# Substitutions in a minibinder against a Thiothrix ketosteroid isomerase homolog

The target is a ketosteroid isomerase homolog from Thiothrix.

Target sequence: MMNSIEQTLYETLHGWYEAIHLHDLQTAADMLTPDFRIVEHTEILDKAELLARLEDGMAYGTQTSELVDFNAQSQGDFAWATLRNCEVWTPNDAEPPMDLEFVETVIFQYLDGRWLIAHYHATNTNPLPPPDTEA

Starting minibinder: GVLEELKEILKELKKVENAEEAEKVKEKFFEVLENMSDDEEEAKKLVKKNMVFIIYAILKYAGGKAVNLVDLYKRIKKVI

The predicted pose of the binder on its target:
């Protein structure tokens, strides 16, 4: 069950991933706060760095996301969510799609009449396939 | 030779348990891959059939979002 605020936050995050899926960088950029940060293990990227990486990568493939177990709360102009994200990256060439699984925390901020994404942290939860080193 | 080095790197990737180890093995992998001097055809075959394992092993500890996947994919495909 999702309440009105939780549904709005889900749709915000889903819309962000749909913009990426459709290679719509302007819409994706507009859904981030000016001081946006994303944290992944060895990197912290700002808005411009993330958008540049997304633009560069779109020449090689397309990503889709399925957001499950979304749970969000808000206090005033801030909100936070946890979720699982099942991504599929499909390269443009003949290579098979790659499945990525994450657990994520997202911070939202209400600015200028709408919810924007302010901070993102993701942890990969994929199991490792065995290597094929046998002759 | 390069083939034996890559086989050892695959074993090292399987043993990685943290981001620091993953980064070190990743750099070792790319040093070998980008400077192949012998066994090139066999080395490319080994990497190609293990591309998913290599990418996932690195991403699990060194970074996991699609942007990092694409960076790894691009760098590997330039060689193989």
């Amino acid at each position: 069950m999702m309440n009105s605020i939780e549904q709005t936050l889900y749709e915000t995050l889903h819309g962000w991933y749909e913009a990426i899926h459709l290679h719509d960088l302007q819409t994706a950029a507009d859904m981030l706060t000016p001081d946006f940060r994303i944290v992944e293990h060895t990197e912290i990227l700002d808005k411009a760095e993330l958008l540049a990486r997304l633009e560069d990568g779109m020449a090689y493939g397309t990503q889709t996301s399925e957001l499950v177990d979304f749970n969000a709360q808000s206090q005033g102009d801030f909100a936070w969510a946890t979720l699982r994200n099942c991504e599929v990256w499909t390269p443009n060439d003949a290579e098979p799609p790659m499945d990525l699984e994450f657990v994520e925390t997202v911070i939202f901020q209400y600015l200028d009449g709408r919810w924007l994404i302010a901070h993102y942290h993701a942890t990969n939860t994929n199991p490792l396939p065995p290597p094929d080193t046998e002759a | 030779g390069v083939l034996e080095e890559l086989k050892e790197i695959l074993k090292e990737l399987k043993k990685v348990e943290n981001a620091e180890e993953a980064e070190k093995v990743k750099e070792k992998f790319f040093e070998v891959l980008e400077n192949m001097s012998d066994d090139e055809e066999e080395a490319k075959k080994l990497v190609k059939k293990n591309m998913v394992f290599i990418i996932y092993a690195i991403l699990k500890y060194a970074g996991g979002k699609a942007v990092n996947l694409v960076d790894l994919y691009k760098r590997i495909k330039k060689v193989i």

All structures and binding outcomes described here come from computational prediction, and none has been measured.

## N68S

The N68S mutant is probably a neutral change in predicted binding. On binder helix 4, N68 hydrogen-bonds to target E40 and R53, while the shorter serine keeps only the bond to E40. The link to R53 therefore seems dispensable. The starting sequence remains the working design.

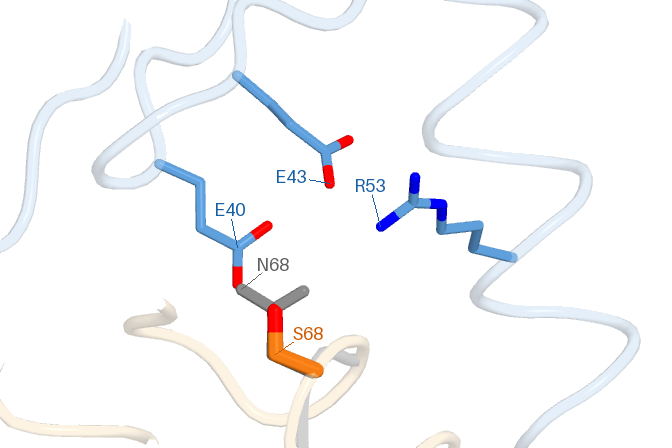
N68S near target E40, E43 and R53, with the old side chain gray, the new one orange and target residues blue. Each close-up shows one of several predicted models, with close polar atoms joined by dashes; only those that persist from model to model count as bonds in the text.

## V70T/K77V

Set against the working design, V70T/K77V is predicted to bind less well. Before the change, binder V70 rests against target G57, Y60 and W89, and binder K77 forms a salt bridge with target E95. The mutant has no reliably modelled pose, so its contacts cannot be read. A hydroxyl in a nonpolar patch or the missing charge could be responsible. Neither substitution is kept.

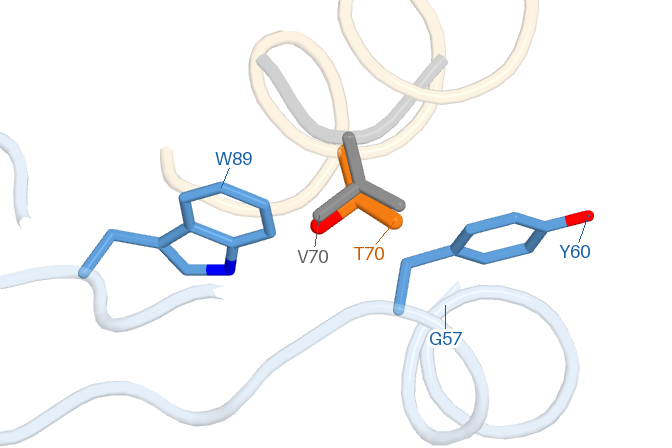
V70T with target G57, Y60 and W89.

## K14Y

With K14Y, the modelled interaction is reinforced. The lysine on binder helix 1 touches only target P131, whereas tyrosine lies along L128, P129, P130 and P131. Aromatic rings stack well against prolines, which plausibly explains the gain, even though binder D71 loses its salt bridge to target R53. This mutant becomes the working design.

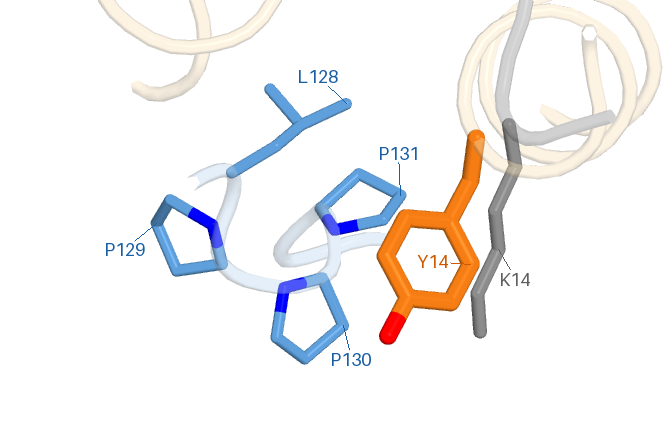
K14Y with target L128, P129, P130 and P131.

## A62G

The A62G mutant is expected to bind no differently from the working design. At the end of binder helix 3, alanine only grazes target H41, and glycine makes a backbone hydrogen bond to it. That bond brings no evident benefit, and the methyl group appears to matter little. Alanine stays.

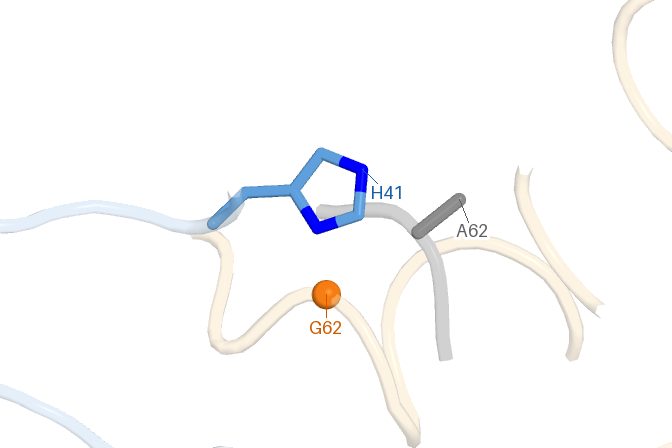
A62G beside target H41.

## K49R/Y56K/A66T

In the prediction, K49R/Y56K/A66T engages the target about as strongly as the working design does. Binder R49 retains the salt bridge to target D132 but loses the bond to the E134 backbone. Binder K56 keeps the tyrosine's hydrogen bond to the target D99 backbone while giving up contact with L100 and N126. Binder T66 bonds to target Q63 and E87, which alanine scarcely reaches. Gains and losses may cancel, and the set is not adopted.

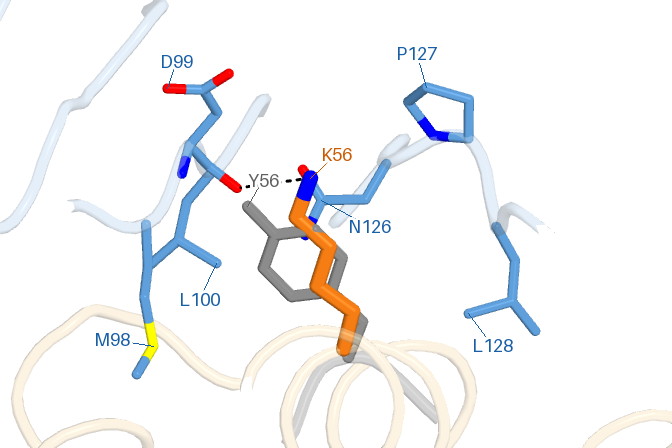
Y56K with target M98, D99, L100 and N126 to L128.

## F53K

F53K probably makes a worse binder, going by the prediction. The phenylalanine on binder helix 3 covers target L128, P130 and P131. Lysine contacts P129 and P131 instead, and nearby binder A57 also loses touch with target L128. A flexible, charged chain is likely a poor replacement for a ring on this nonpolar stretch, and F53 is retained.

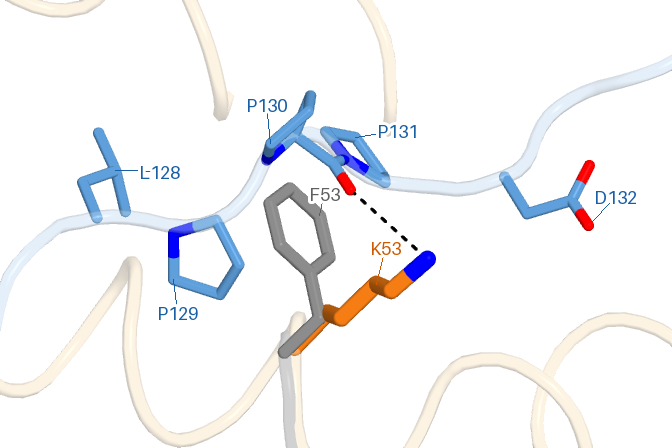
F53K with target L128 to D132.

## K60R

Compared with the working design, K60R is indistinguishable in predicted binding. Binder K60 lies at the fringe of target N124 and L128, and arginine settles more closely against L128. Exchanging one long cation for another seems to matter little here, so lysine stays.

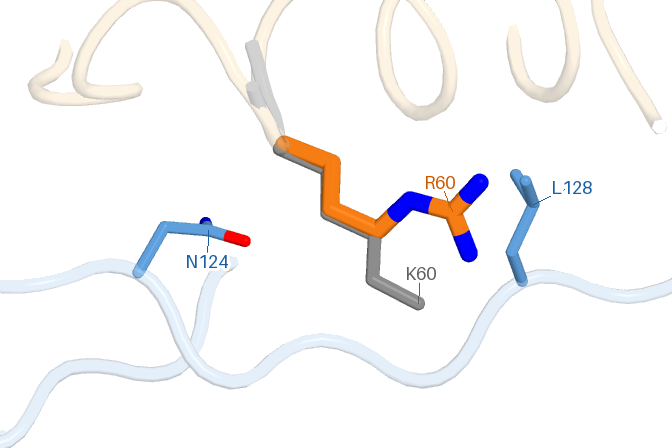
K60R near target N124 and L128.

## F53W/Y56K/L59I

The F53W/Y56K/L59I substitutions, all on binder helix 3, strengthen the predicted interaction. W53 spans target L128 through P131 and adds a hydrogen bond to the P129 backbone, which phenylalanine cannot donate. K56 preserves the bond to the target D99 backbone and lies against M98 and L100. I59 fits against target L100, which leucine only brushes.

The larger ring is an attractive explanation, but no substitution here is tested alone. All three enter the working design.

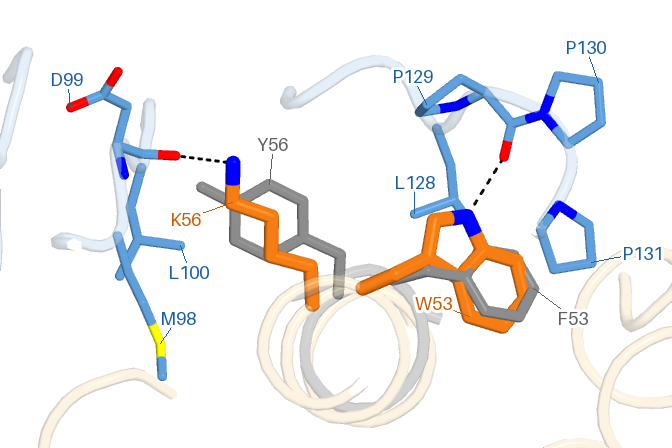
F53W and Y56K with target M98 to L100 and L128 to P131.

## L69I/V70M

The L69I/V70M mutant is predicted to be a weaker binder than the working design. On binder helix 4, isoleucine at 69 trades contact with target W89 for L100 while keeping M98. Methionine at 70 still meets target Y60 and W89 but loses G57. Both substitutions are hydrophobic, so shape may be the problem, though the blame cannot be divided. Both are discarded.

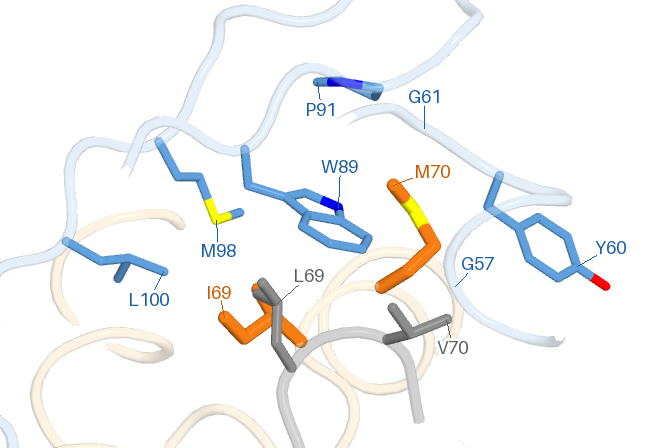
V70M and L69I with target G57, Y60, W89, M98 and L100.

## Y14K/W53F/V70Y

As modelled, Y14K/W53F/V70Y holds the target less strongly than the working design does. The two reversions shrink the binder's coverage of target L128 to P131 and remove the bond to the P129 backbone. Binder Y70 reaches target R53 and L54 and hydrogen-bonds to Q63, but leaves Y60. The reversions could account for the decline, so this says little about tyrosine at 70 itself. The working design is unchanged.

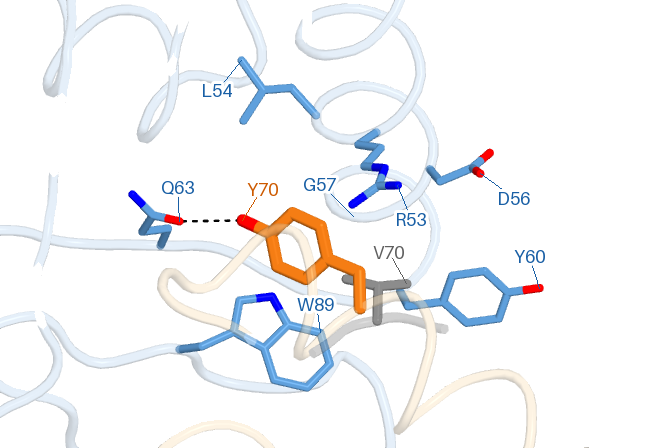
V70Y with target R53, L54, G57, Y60, Q63 and W89.

## K49R

K49R on its own probably has no effect on predicted binding. Binder K49 lies against target D132, forms a salt bridge with it and bonds to the E134 backbone. Arginine keeps just the salt bridge, suggesting that the extra contacts add little. Lysine remains.

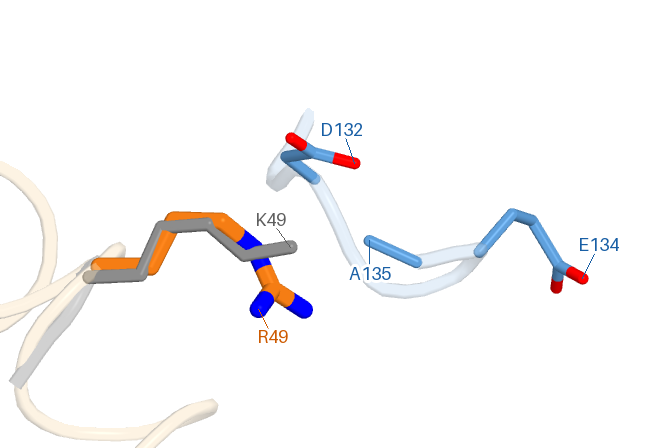
K49R with target D132, E134 and A135.

## A66T

Measured against the working design's prediction, A66T shows no clear difference in modelled binding. Neither alanine nor threonine at this position on binder helix 4 makes a lasting contact with the target, so the added hydroxyl has no steady partner. The substitution is not carried forward.

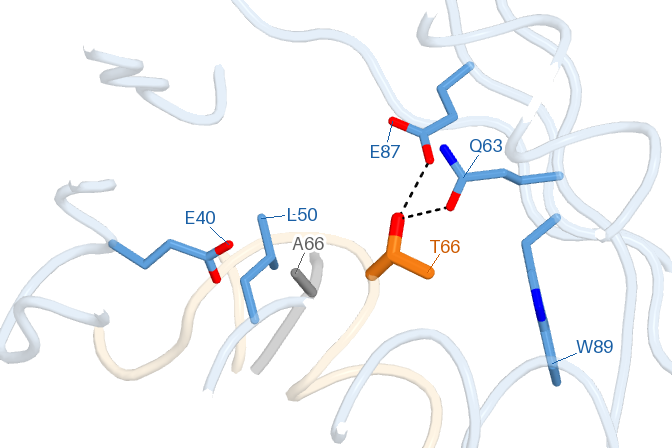
A66T near target E40, L50, Q63, E87 and W89.

## N50Q/A66V

N50Q/A66V leaves the predicted interaction undisturbed. Like asparagine, binder Q50 bonds to the target D132 backbone, and it also leans against that residue as binder K49 loses its own packing there. Binder V66 gains contact with target Q63 and W89. These additions bring no apparent advantage, and neither substitution is adopted.

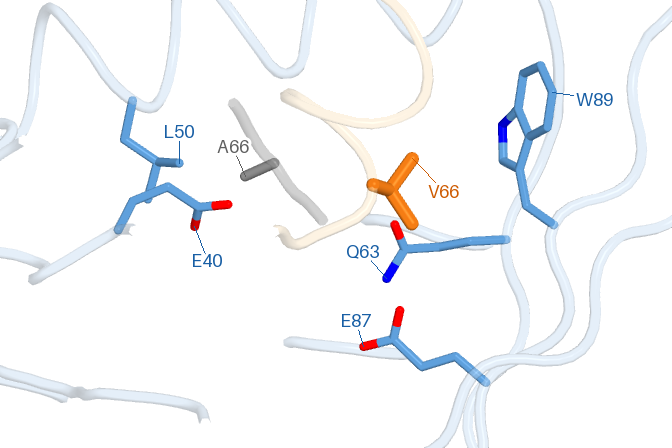
A66V near target E40, L50, Q63, E87 and W89.

## Y61K/A66T

The Y61K/A66T mutant is predicted to be a much stronger binder than the working design. Binder Y61 only skims target H41 and T42, while K61 makes a backbone hydrogen bond to H41. Binder T66 now bonds to target E40 through both backbone and side chain, and nestles against L45 and R53.

The surroundings shift too. Binder K60 bonds to the target N124 backbone, and binder D71 regains its salt bridge with target R53. Binder K65 leaves target Y17, E104 and Y120 and bonds to Q63.

Since A66T alone is neutral, Y61K appears necessary for the gain, perhaps by letting this end of the binder reseat so that threonine finds E40. Y61K is not tested alone, so its own share is unknown. The pair joins the working design.

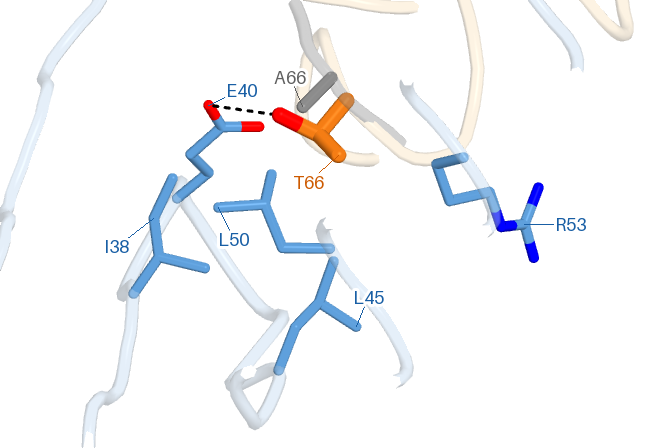
A66T with target I38, E40, L45, L50 and R53.

## Y73M

Y73M is computed to engage the target far less strongly than the working design. The tyrosine on binder helix 4 lies against target W89, P91 and E95 and hydrogen-bonds to D93. Methionine loses that bond and makes only glancing contacts. Bonds from binder residues 60 to 62 also disappear, suggesting that the tyrosine helps position the wider interface. Y73 stays.

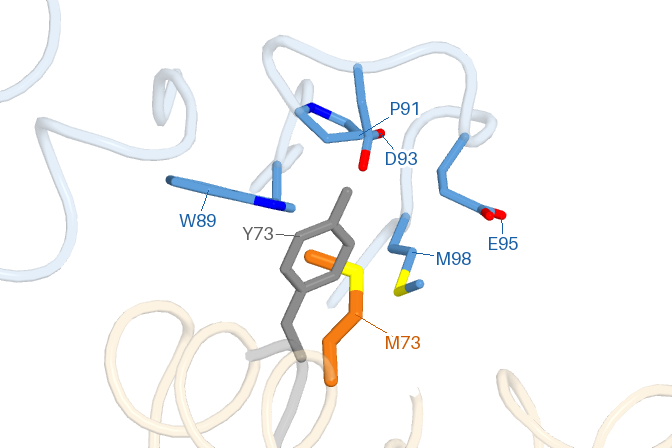
Y73M with target W89, P91, D93, E95 and M98.

## K56Y/T66A/I80V

The prediction marks K56Y/T66A/I80V as probably a much worse binder. Binder Y56 retains the bond to the target D99 backbone and the contact with L100, and binder residue 80 has no steady target contact in either form. Binder A66 forfeits threonine's hold on target E40, L45 and R53. That loss is the likeliest cause, although it is not isolated. None of the three is kept.

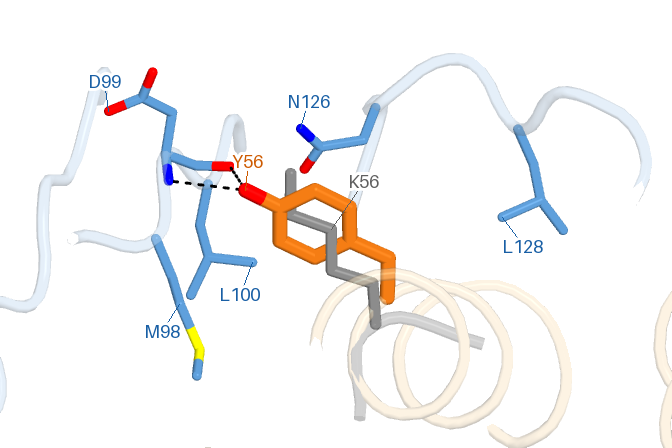
K56Y with target M98, D99, L100, N126 and L128.

## I55L/G64N/T66N

Next to the working design, I55L/G64N/T66N is inferior in predicted binding. Binder residue 55 touches target M98 either way. In the binder loop, N64 replaces glycine's backbone bond to target E43 with a bond to the E40 backbone. Binder N66 still bonds to target E40, but loses its backbone bond and exchanges L45 and R53 for L50. The turn may fit less well without glycine, threonine or both. The set is dropped.

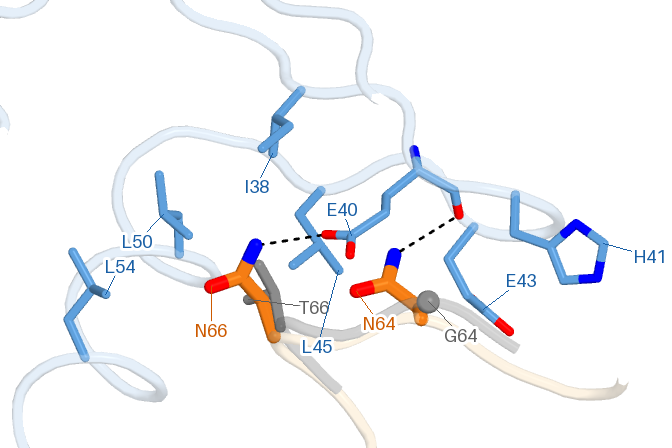
T66N and G64N with target E40, H41, E43, L45 and L50.

## T66D

T66D undermines the modelled interaction. Binder D66 keeps the backbone bond to target E40 but loses the side-chain bond and the contacts with L45 and R53. It also brings a negative charge close to target E87. Repulsion and lost packing probably both contribute, and threonine is retained.

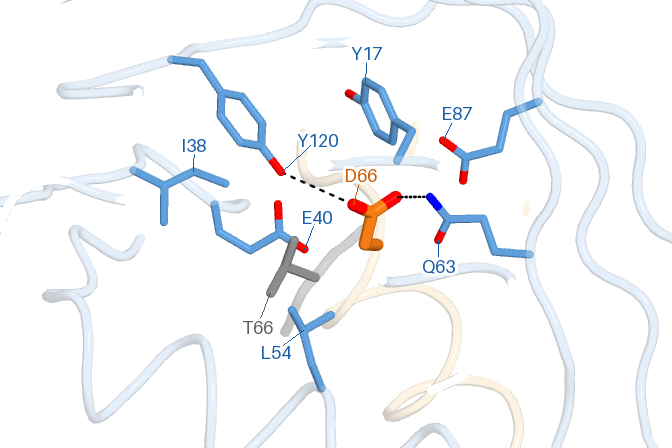
T66D with target Y17, I38, E40, Q63 and E87.

## Y73L

The Y73L mutant is expected to be a far weaker binder than the working design. Leucine makes only marginal contact with target W89 and M98, losing the tyrosine's hold on P91, D93 and E95. Binder K56, K60 and K65 also lose hydrogen bonds. As with methionine, hydrophobicity alone seems insufficient, though these mutants do not separate the value of the ring from that of its hydroxyl. Y73 stays.

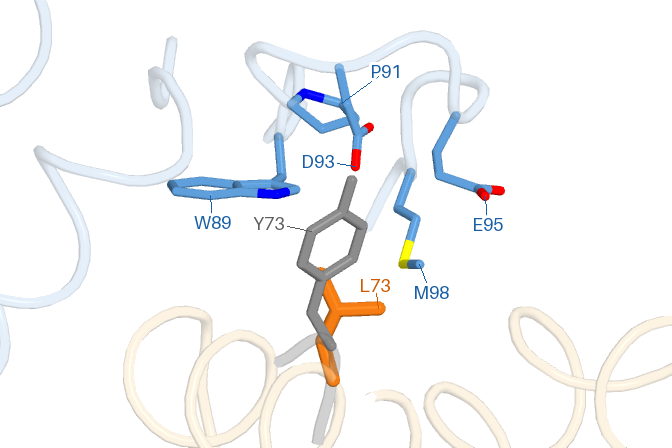
Y73L with target W89, P91, D93, E95 and M98.

## The design with K14Y/F53W/Y56K/L59I/Y61K/A66T

The best design carries these six substitutions. It is predicted to bind far better than the starting sequence, and its interface is modelled with confidence.

Final sequence: GVLEELKEILKELYKVENAEEAEKVKEKFFEVLENMSDDEEEAKKLVKKNMVWIIKAIIKKAGGKTVNLVDLYKRIKKVI

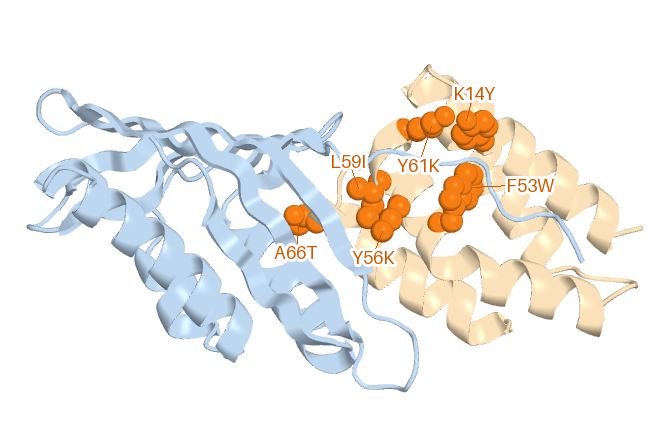
The whole final complex, with the target pale blue, the binder pale orange and side chains that differ from the start as orange spheres.

## What the target wants from a binder

The predictions favor aromatic side chains at two sites. Binder Y14 and W53 cover the target's proline-rich stretch from L128 to P131, where lysine does worse at either position. Binder Y73 meets target W89 and P91 and bonds to D93, and aliphatic replacements carry a large predicted cost.

Near target E40, the predictions favor a small, uncharged hydroxyl side chain at binder position 66, with threonine showing value only in the presence of K61. Aspartate, which approaches target E87, is best avoided. Binder G64 and L69 are worth keeping, as is the compact V70 against target G57, Y60 and W89, although every change at these three positions comes with other substitutions.

Binder K56 and I59 support the contact with target D99 and L100, but their individual value is unresolved. Binder positions 49, 50, 60, 62 and 68 tolerate the conservative changes tried without a predicted gain, so an extra contact alone is weak grounds for keeping a substitution.